The target was an Asp23/Gls24 family envelope stress response protein from Mogibacterium: MQVLNKSHYGAINITKQVMNKLVLDELLKYEDIVFPCSQTGKPLKKGFFSGINELLSSIEIHEAANGTYIVFYIIVKFGESINEISNAIFDSIERDFEMFSLVKPVEIKACIKGVQAEHLTRRDVEVIRTNE

The starting binder was a nanobody (VHH) of 119 residues: EVQLVESGGGLVQPGGSLRLSCAASGFTFKLSSMSWVRQAPGKGLEWVATIDHDGSKTDYVDSVKGRFTISRDNAKKSLYLQMNSLRAEDTAVYYCARISKILGEINFRGQGTLVTVSS

Predicted complex (target, then binder):
Amino acid sequence: MQVLNKSHYGAINITKQVMNKLVLDELLKYEDIVFPCSQTGKPLKKGFFSGINELLSSIEIHEAANGTYIVFYIIVKFGESINEISNAIFDSIERDFEMFSLVKPVEIKACIKGVQAEHLTRRDVEVIRTNE
Amino acid sequence: EVQLVESGGGLVQPGGSLRLSCAASGFTFKLSSMSWVRQAPGKGLEWVATIDHDGSKTDYVDSVKGRFTISRDNAKKSLYLQMNSLRAEDTAVYYCARISKILGEINFRGQGTLVTVSS
């Protein structure tokens, strides 16, 4: 559990907000080839009124007794390597956690729900990184 | 940590040429689109050019089309801007940057390199 503010309750909420924002920022650094989506593979976008809240629903952060688990749901552009993209995002997330003095996630899972070419083709592919 | 280090700026006469370089580290360069932005004295940031992750697509602001060429070398983790037929209005600090179009913001940029076009 990492703490970034003064109050016990406030610190817990801010930590989850920081982690969610960090993950989203890393997905969007590859926004030309990585598209956040829902658990069912529906593409998400930045809303005028909701801002990034819709995009954040592509990310699940679970804090268990043994540490933090991260899941994100994405669509990948046709012709790009799912493994290379997933590992680039994993590396970036771990680098961010280290930079912010956060404990490294126990597991990061990329859920590839589709591949985007002229049209969207559904997939159910998982790429998982585990820190033992 | 992410680092972008620009070089190649200097003083050049109108009609001259310069080649800017940007050395990148701390992220997966070959998977990211990259941009050049510039800031003229007393003005805001202006987007200049963007190149996609594999170099297959480029785009330029109208004022530099046909004069500037953005390119990249993914093996060397380097971004370039070839600037030809330079004009006084091109005088600016040039920054290598990664931009999020979805968020409408610059994710990060370097310290910049000054280009001065003067007779």
């Amino acid at each position: 559990m990492q703490v970034l503010n003064k109050s016990h309750y406030g610190a817990i909420n801010i930590t989850k907000q920081v982690m969610n924002k960090l993950v989203l920022d890393e997905l969007l650094k590859y926004e030309d080839i990585v598209f956040p989506c829902s658990q069912t593979g529906k593409p998400l976008k930045k809303g005028f009124f909701s801002g990034i809240n819709e995009l954040l629903s592509s990310i699940e952060i679970h804090e268990a007794a043994n540490g933090t688990y991260i899941v994100f749901y994405i669509i990948v552009k046709f012709g790009e390597s799912i493994n290379e993209i997933s590992n680039a995002i994993f590396d970036s997330i771990e680098r961010d956690f280290e930079m912010f003095s956060l404990v490294k996630p126990v597991e990061i899972k990329a859920c590839i729900k589709g591949v985007q070419a002229e049209h969207l083709t559904r997939r159910d592919v998982e790429v998982i990184r585990t820190n033992e | 940590e992410v680092q972008l280090v620009e070089s190649g700026g200097g003083l050049v006469q109108p009609g001259g040429s310069l080649r800017l370089s940007c050395a990148a580290s701390g992220f997966t360069f070959k998977l990211s689109s990259m941009s050049w932005v510039r800031q003229a004295p007393g003005k805001g940031l202006e987007w200049v050019a963007t190149i996609d992750h594999d170099g297959s697509k480029t785009d330029y602001v109208d004022s530099v089309k046909g004069r500037f060429t953005i390119s990249r070398d993914n093996a060397k983790k380097s971004l370039y801007l070839q600037m030809n037929s330079l004009r006084a209005e091109d005088t600016a600090v040039y920054y290598c940057a990664r931009i999020s179009k979805i968020l409408g913001e610059i994710n990060f940029r370097g310290q910049g390199t000054l280009v001065t076009v003067s007779s």

The site was largely helical. It centred on target L28, K29 and Y30 and the loop that follows them, E31, D32 and I33, with target E80, E84 and R95 nearby. It thus mixed hydrophobic side chains with many charged ones. Residues are numbered sequentially along each chain, not by an antibody scheme, and belong to the binder unless marked as the target's.

All structures and binding effects were computed with a model that rated each interface; none was measured. Each round mutated the working design, meaning the best variant so far, and was compared with it.

## Round 1: F27→R

F27, in CDR1, only grazed target R95. With F27→R, the nanobody was predicted to bind more tightly, and this became the working design. R27 made no lasting contact. Elsewhere, H53 gained packing against target D32, and D54 no longer sat close to the like charge of target E80, while G26 lost its backbone hydrogen bond to target R95 and T28 left target A88. The benefit was probably indirect, arising from a small resettling of the interface.

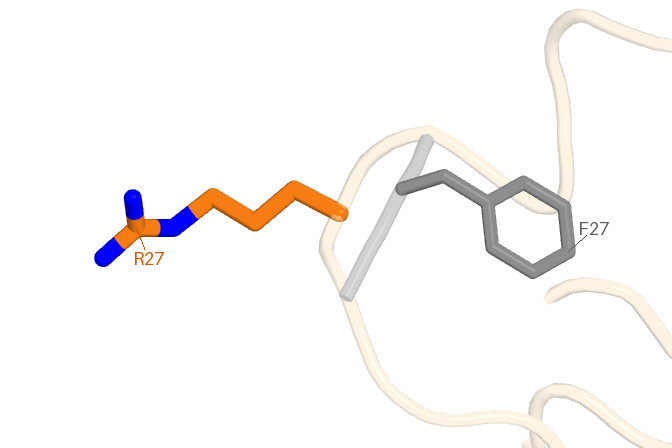
F27→R, with the old side chain in gray and the new in orange; target residues, blue in close-ups, are too distant to be drawn here. Dashes in these pictures mark polar contacts in a single prediction; only those that persist from model to model count as bonds in the text.

## Round 2: T28→F, H53→R, I102→F

T28 (CDR1) rested on target Y30. H53 (CDR2) lay against target D32 and I33 and hydrogen-bonded to target D32 and E80. I102 (CDR3) packed against target L28 and E31, with backbone hydrogen bonds to target E31 and K46. The triple mutant ranked far worse and was dropped. The model could not place it reliably. Larger side chains may have crowded the interface, but their effects could not be separated.

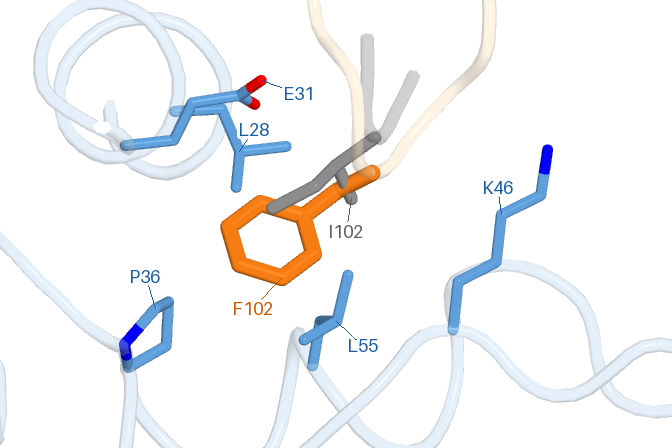
I102→F with target L28, E31, K46 and L55.

## Round 3: S32→N, D54→E, I102→L

S32 (CDR1) brushed target K29 and Y30, D54 (CDR2) brushed target K77, and I102 sat on target L28 and E31. Together these conservative mutations were predicted to be strongly deleterious, and none was kept. No dependable binding geometry emerged. Leucine is as large as isoleucine but branches differently, so shape may have mattered at 102, although either other mutation could have been responsible.

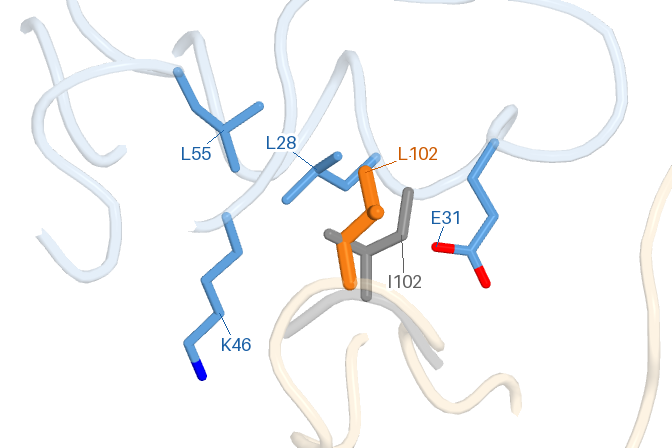
I102→L beside target L28, E31, K46 and L55.

## Round 4: R27→F, T28→L, I102→Y

R27 had no stable partner, whereas T28 touched target Y30 and I102 touched target L28 and E31. By the model, the variant was much less likely to bind, so the working design stood. Its placement was uncertain. Undoing round 1 plausibly cost something, and the added bulk at 28 and 102 may have cost more.

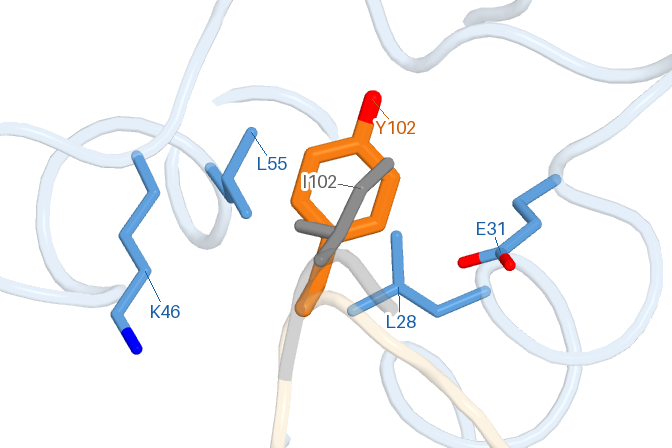
I102→Y with target L28, E31, K46 and L55.

## Round 5: D54→S, I102→L, L103→I

D54 lay at the edge of contact with target K77. In CDR3, I102 and L103 shared target L28, with I102 also meeting target E31 and L103 target D25. The mutant was predicted to bind far more weakly and was discarded. It had no well-defined pose. Swapping the two isomers preserved the loop's hydrophobicity, which points to either their shape or the loss of D54.

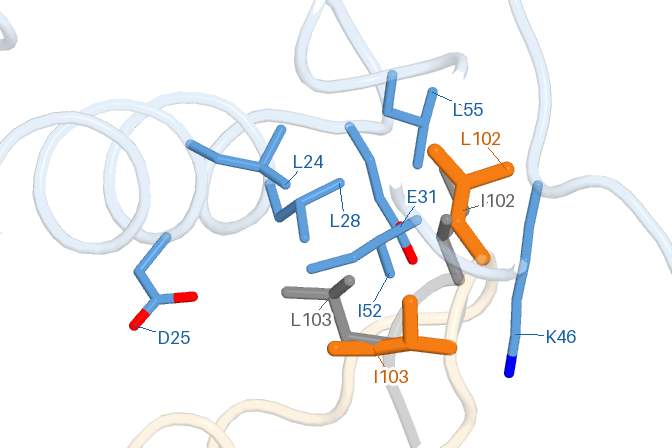
I102→L and L103→I among target L24, D25, L28, E31 and I52.

## Round 6: S100→Y

S100, in CDR3, formed a hydrogen bond with target E31. This single mutation ranked far worse, and serine stayed. The model found no convincing complex. Tyrosine also carries a hydroxyl, but at the far end of a rigid ring, so it probably could neither reproduce serine's short bond nor fit the same space.

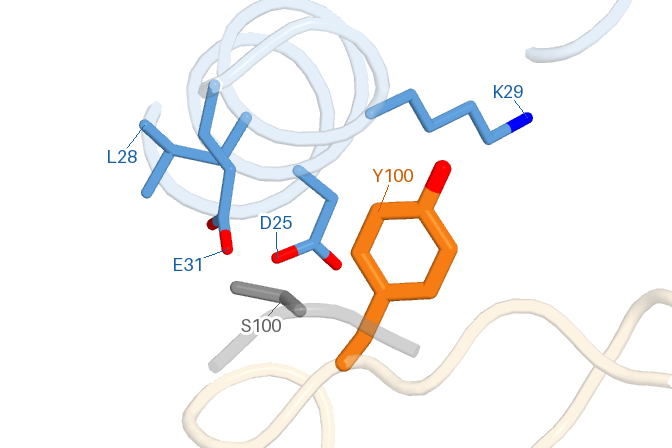
S100→Y, laid onto the earlier pose, with target D25, L28, K29 and E31.

## Round 7: T28→Y, H53→Y, I102→Q

T28 contacted target Y30, H53 spanned target D32, I33 and E80, and I102 covered target L28 and E31. Predicted binding was much worse, and the mutations were set aside. Without a trustworthy pose, no new contacts could be read. A polar glutamine may have been a poor partner for target L28, and either tyrosine may have been too large.

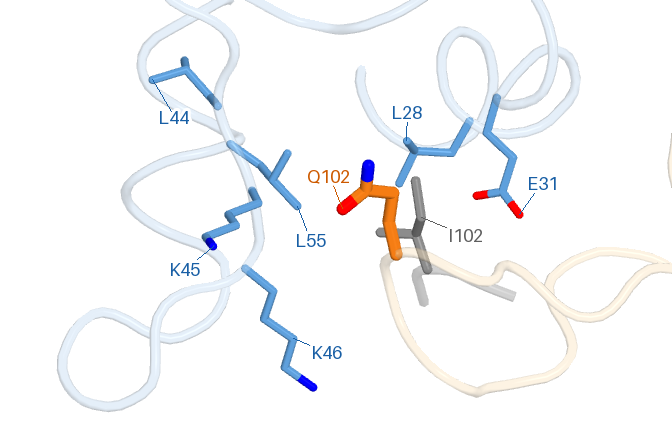
I102→Q near target L28, E31, K46 and L55.

## Round 8: S32→Q, D52→N, K57→S

S32 lightly touched target K29 and Y30. In CDR2, D52 sat near the like charge of target D32, and K57 had no consistent contact. The combination ranked better, and all three mutations joined the working design. Q32 now packed against target Y30 and N52 just reached target D32, while L31 lost contact with target I85. The longer glutamine and the removal of acid–acid repulsion were both plausible contributors, but no mutation was tested alone.

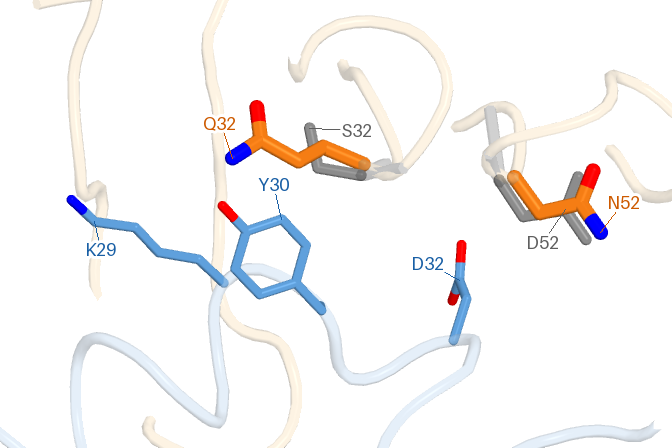
S32→Q and D52→N with target K29, Y30 and D32.

## Round 9: L31→Y

L31, in CDR1, nestled against target Y30 and I33. The tyrosine variant was predicted to bind much more weakly and was not kept. Y31 retained those contacts, reached target E84 and I85, and hydrogen-bonded to that glutamate, but H53 lost its hydrogen bond to target E80. Accommodating the ring may have disturbed CDR2, at a cost greater than the local gains.

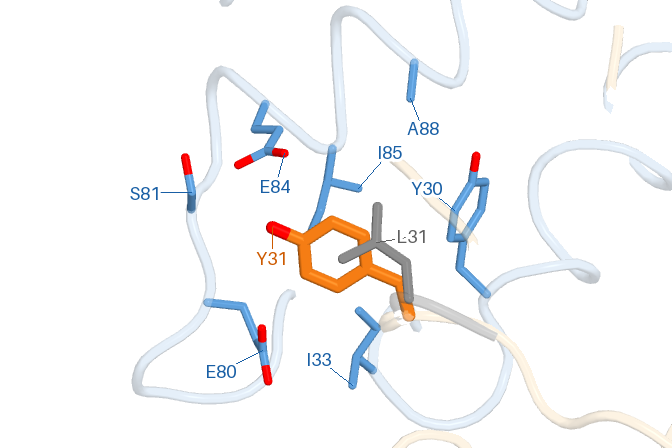
L31→Y among target Y30, I33, E80, E84 and I85.

## Round 10: T28→I

T28 leaned on target Y30. Replacing it with isoleucine was predicted to be highly deleterious, so threonine remained. I28 still met target Y30 and added target A88, so the contacts did not explain the result. Threonine's smaller size or its hydroxyl may have mattered, which would also fit the hydrophobic and aromatic replacements tried earlier.

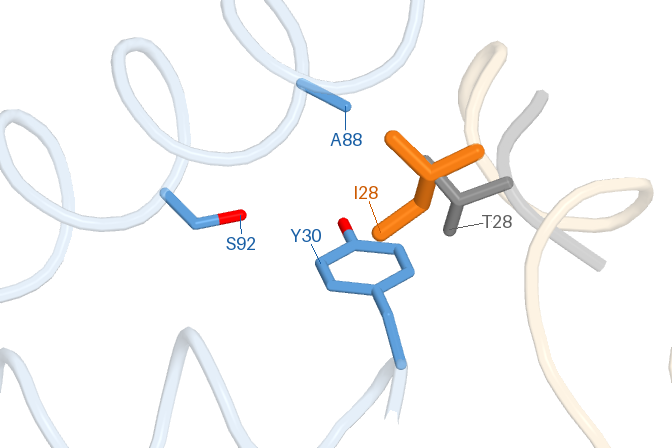
T28→I with target Y30, A88 and S92.

## Round 11: R98→Q, S100→A, L103→V

Within CDR3, R98 skimmed target K29, S100 hydrogen-bonded to target E31, and L103 lay on target L28. This variant ranked far below the working design, which was retained. The model gave it no reliable position. Alanine lacks serine's hydroxyl and valine has less reach than leucine, so both polar and hydrophobic contacts may have suffered.

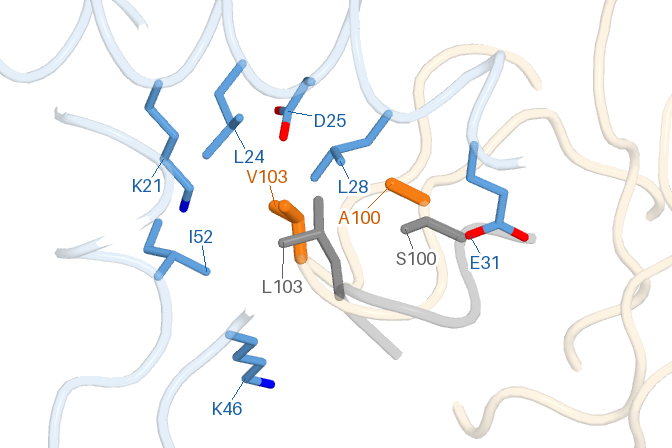
L103→V and S100→A near target L24, D25, L28 and E31.

## Round 12: S100→L

Leucine replaced the serine that hydrogen-bonded to target E31. The model judged the mutant far less likely to bind, and it was dropped. The pose shifted, with L100 packing against target D25 and the target's own F100. CDR1 gained some contacts, but T28 left target Y30, and hydrogen bonds were lost from positions 100 and 101 to target E31 and from H53 to target E80. A bulky nonpolar group apparently pushed the binder off its polar anchors.

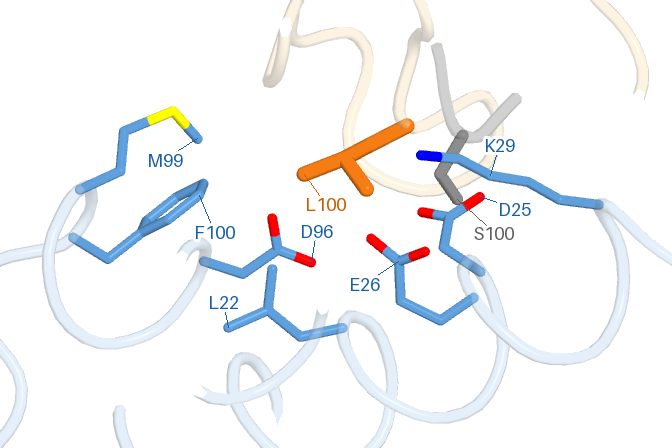
S100→L, with the old binder laid onto the new pose, near target D25, K29 and F100.

## Round 13: N52→R

N52 made only glancing contact with target D32. With arginine there, the nanobody was predicted to bind far worse, and asparagine was kept. No credible pose was found. Arginine can pair with aspartate, but its long side chain may have lacked room here: opposite charges help only when the geometry allows.

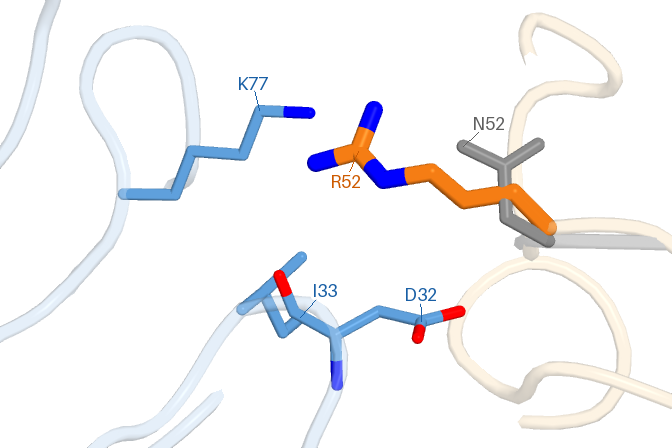
N52→R, laid onto the earlier pose, with target D32, I33 and K77.

## Round 14: N52→H, I102→Y, N107→E

N52 grazed target D32, I102 rested on target L28 and E31, and N107 (CDR3) grazed target K29. The set was predicted to be strongly deleterious and was not carried forward. Its binding mode was unresolved. Rings at 52 and 102 may have fitted poorly, outweighing any attraction between E107 and target K29.

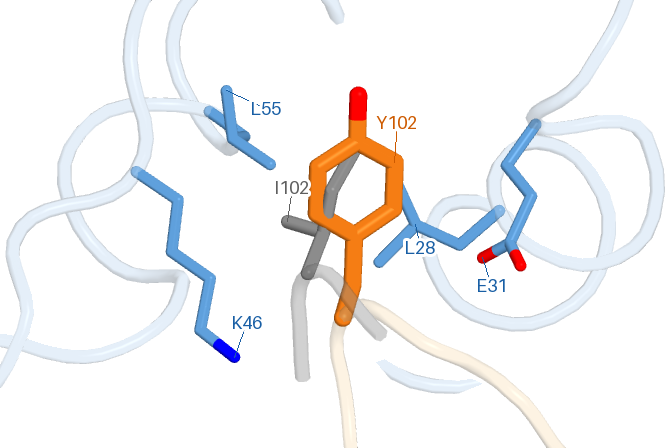
I102→Y beside target L28, E31, K46 and L55.

## Round 15: R98→S

R98, at the base of CDR3, was in marginal contact with target K29. The serine variant was predicted to bind much more tightly and became the working design. S98 itself made no persistent contact, but N107 now packed against target K29, and framework E1 against target R95. Removing a long, positive side chain beside a lysine probably eased crowding and repulsion. Glutamine had also removed that charge in round 11, where the accompanying mutations may have masked any benefit.

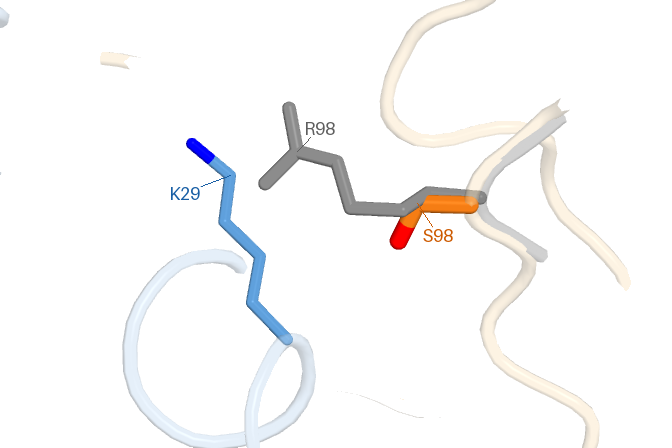
R98→S with target K29.

## Round 16: N52→L, S100→R, I102→S

N52 brushed target D32, S100 hydrogen-bonded to target E31, and I102 packed against target L28 and E31. The mutant ranked far worse, leaving the working design unchanged. R100 formed a salt bridge with target D25 and touched target L28, S102 hydrogen-bonded to target E31, and K101 paired with target D32. However, positions 102 and 103 both lost target L28, and H53 lost its hold on target D32. The new polar contacts, which carry a cost in displaced water, seemingly could not make up for this.

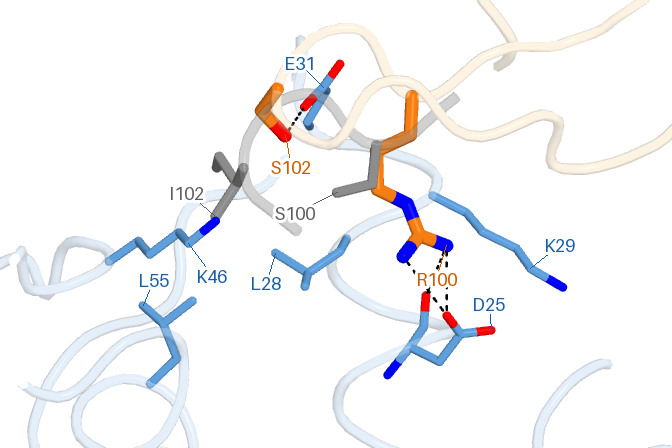
I102→S and S100→R with target D25, L28, E31 and K46.

## Round 17: S100→Y

S100 still hydrogen-bonded to target E31, and tyrosine was now tested alongside the mutations from rounds 8 and 15. Predicted binding was again far weaker, and the mutation was rejected. The model could not settle on a pose, suggesting that shortening residue 98 had not made room for a ring at 100.

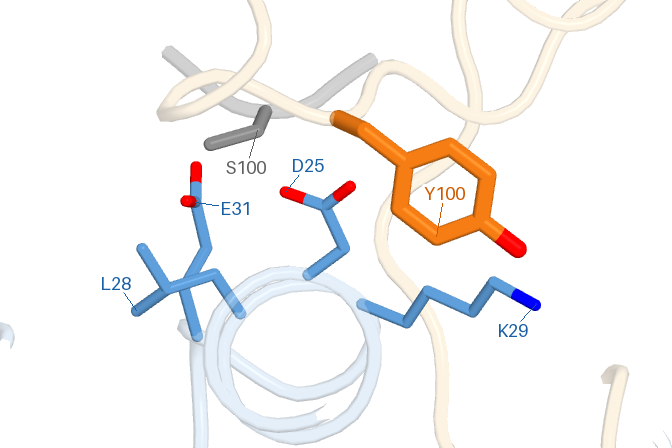
S100→Y, laid onto the earlier pose, beside target D25, L28, K29 and E31.

## The resulting design

The best design was that of round 15. It carried F27→R, S32→Q, D52→N, K57→S and R98→S, and ranked far better than the start.

Its sequence was: EVQLVESGGGLVQPGGSLRLSCAASGRTFKLQSMSWVRQAPGKGLEWVATINHDGSSTDYVDSVKGRFTISRDNAKKSLYLQMNSLRAEDTAVYYCASISKILGEINFRGQGTLVTVSS

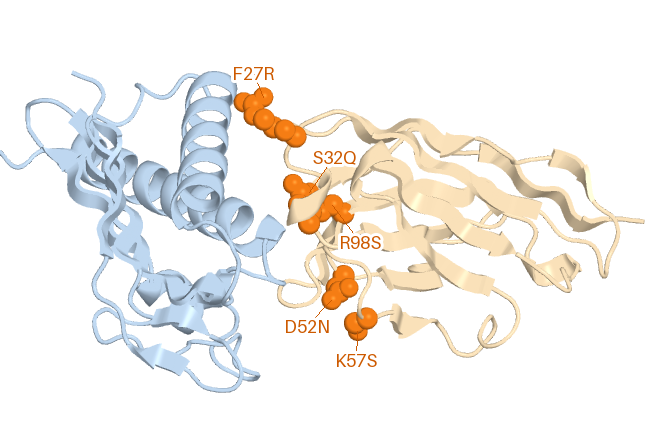
The final complex, with the target in pale blue, the binder in pale orange and side chains that differ from the start as orange spheres.

Against this target, the predictions favored a CDR3 with a small hydrogen-bonding serine at 100 and the K101 backbone both engaging target E31, and with aliphatic I102 and L103 covering target L28. In the other loops, they favored L31 against target Y30 and I33, Q32 on target Y30, threonine at 28, and H53 linking target D32, I33 and E80. The evidence for 32, 53, 102 and 103 was less direct, since none was mutated alone. Salt bridges from E1, K30 and E105 to target R95, E84 and K21, respectively, completed the modelled interface but were not probed.

Around that core, the predictions favored compact, neutral side chains where like charges had faced each other: serine at 98 near target K29 and, less certainly, asparagine at 52 near target D32. They disfavored bulk at 100, tyrosine at 31, larger hydrophobic residues at 28 and arginine at 52, and extra contacts did not compensate when the core packing or hydrogen bonds were lost.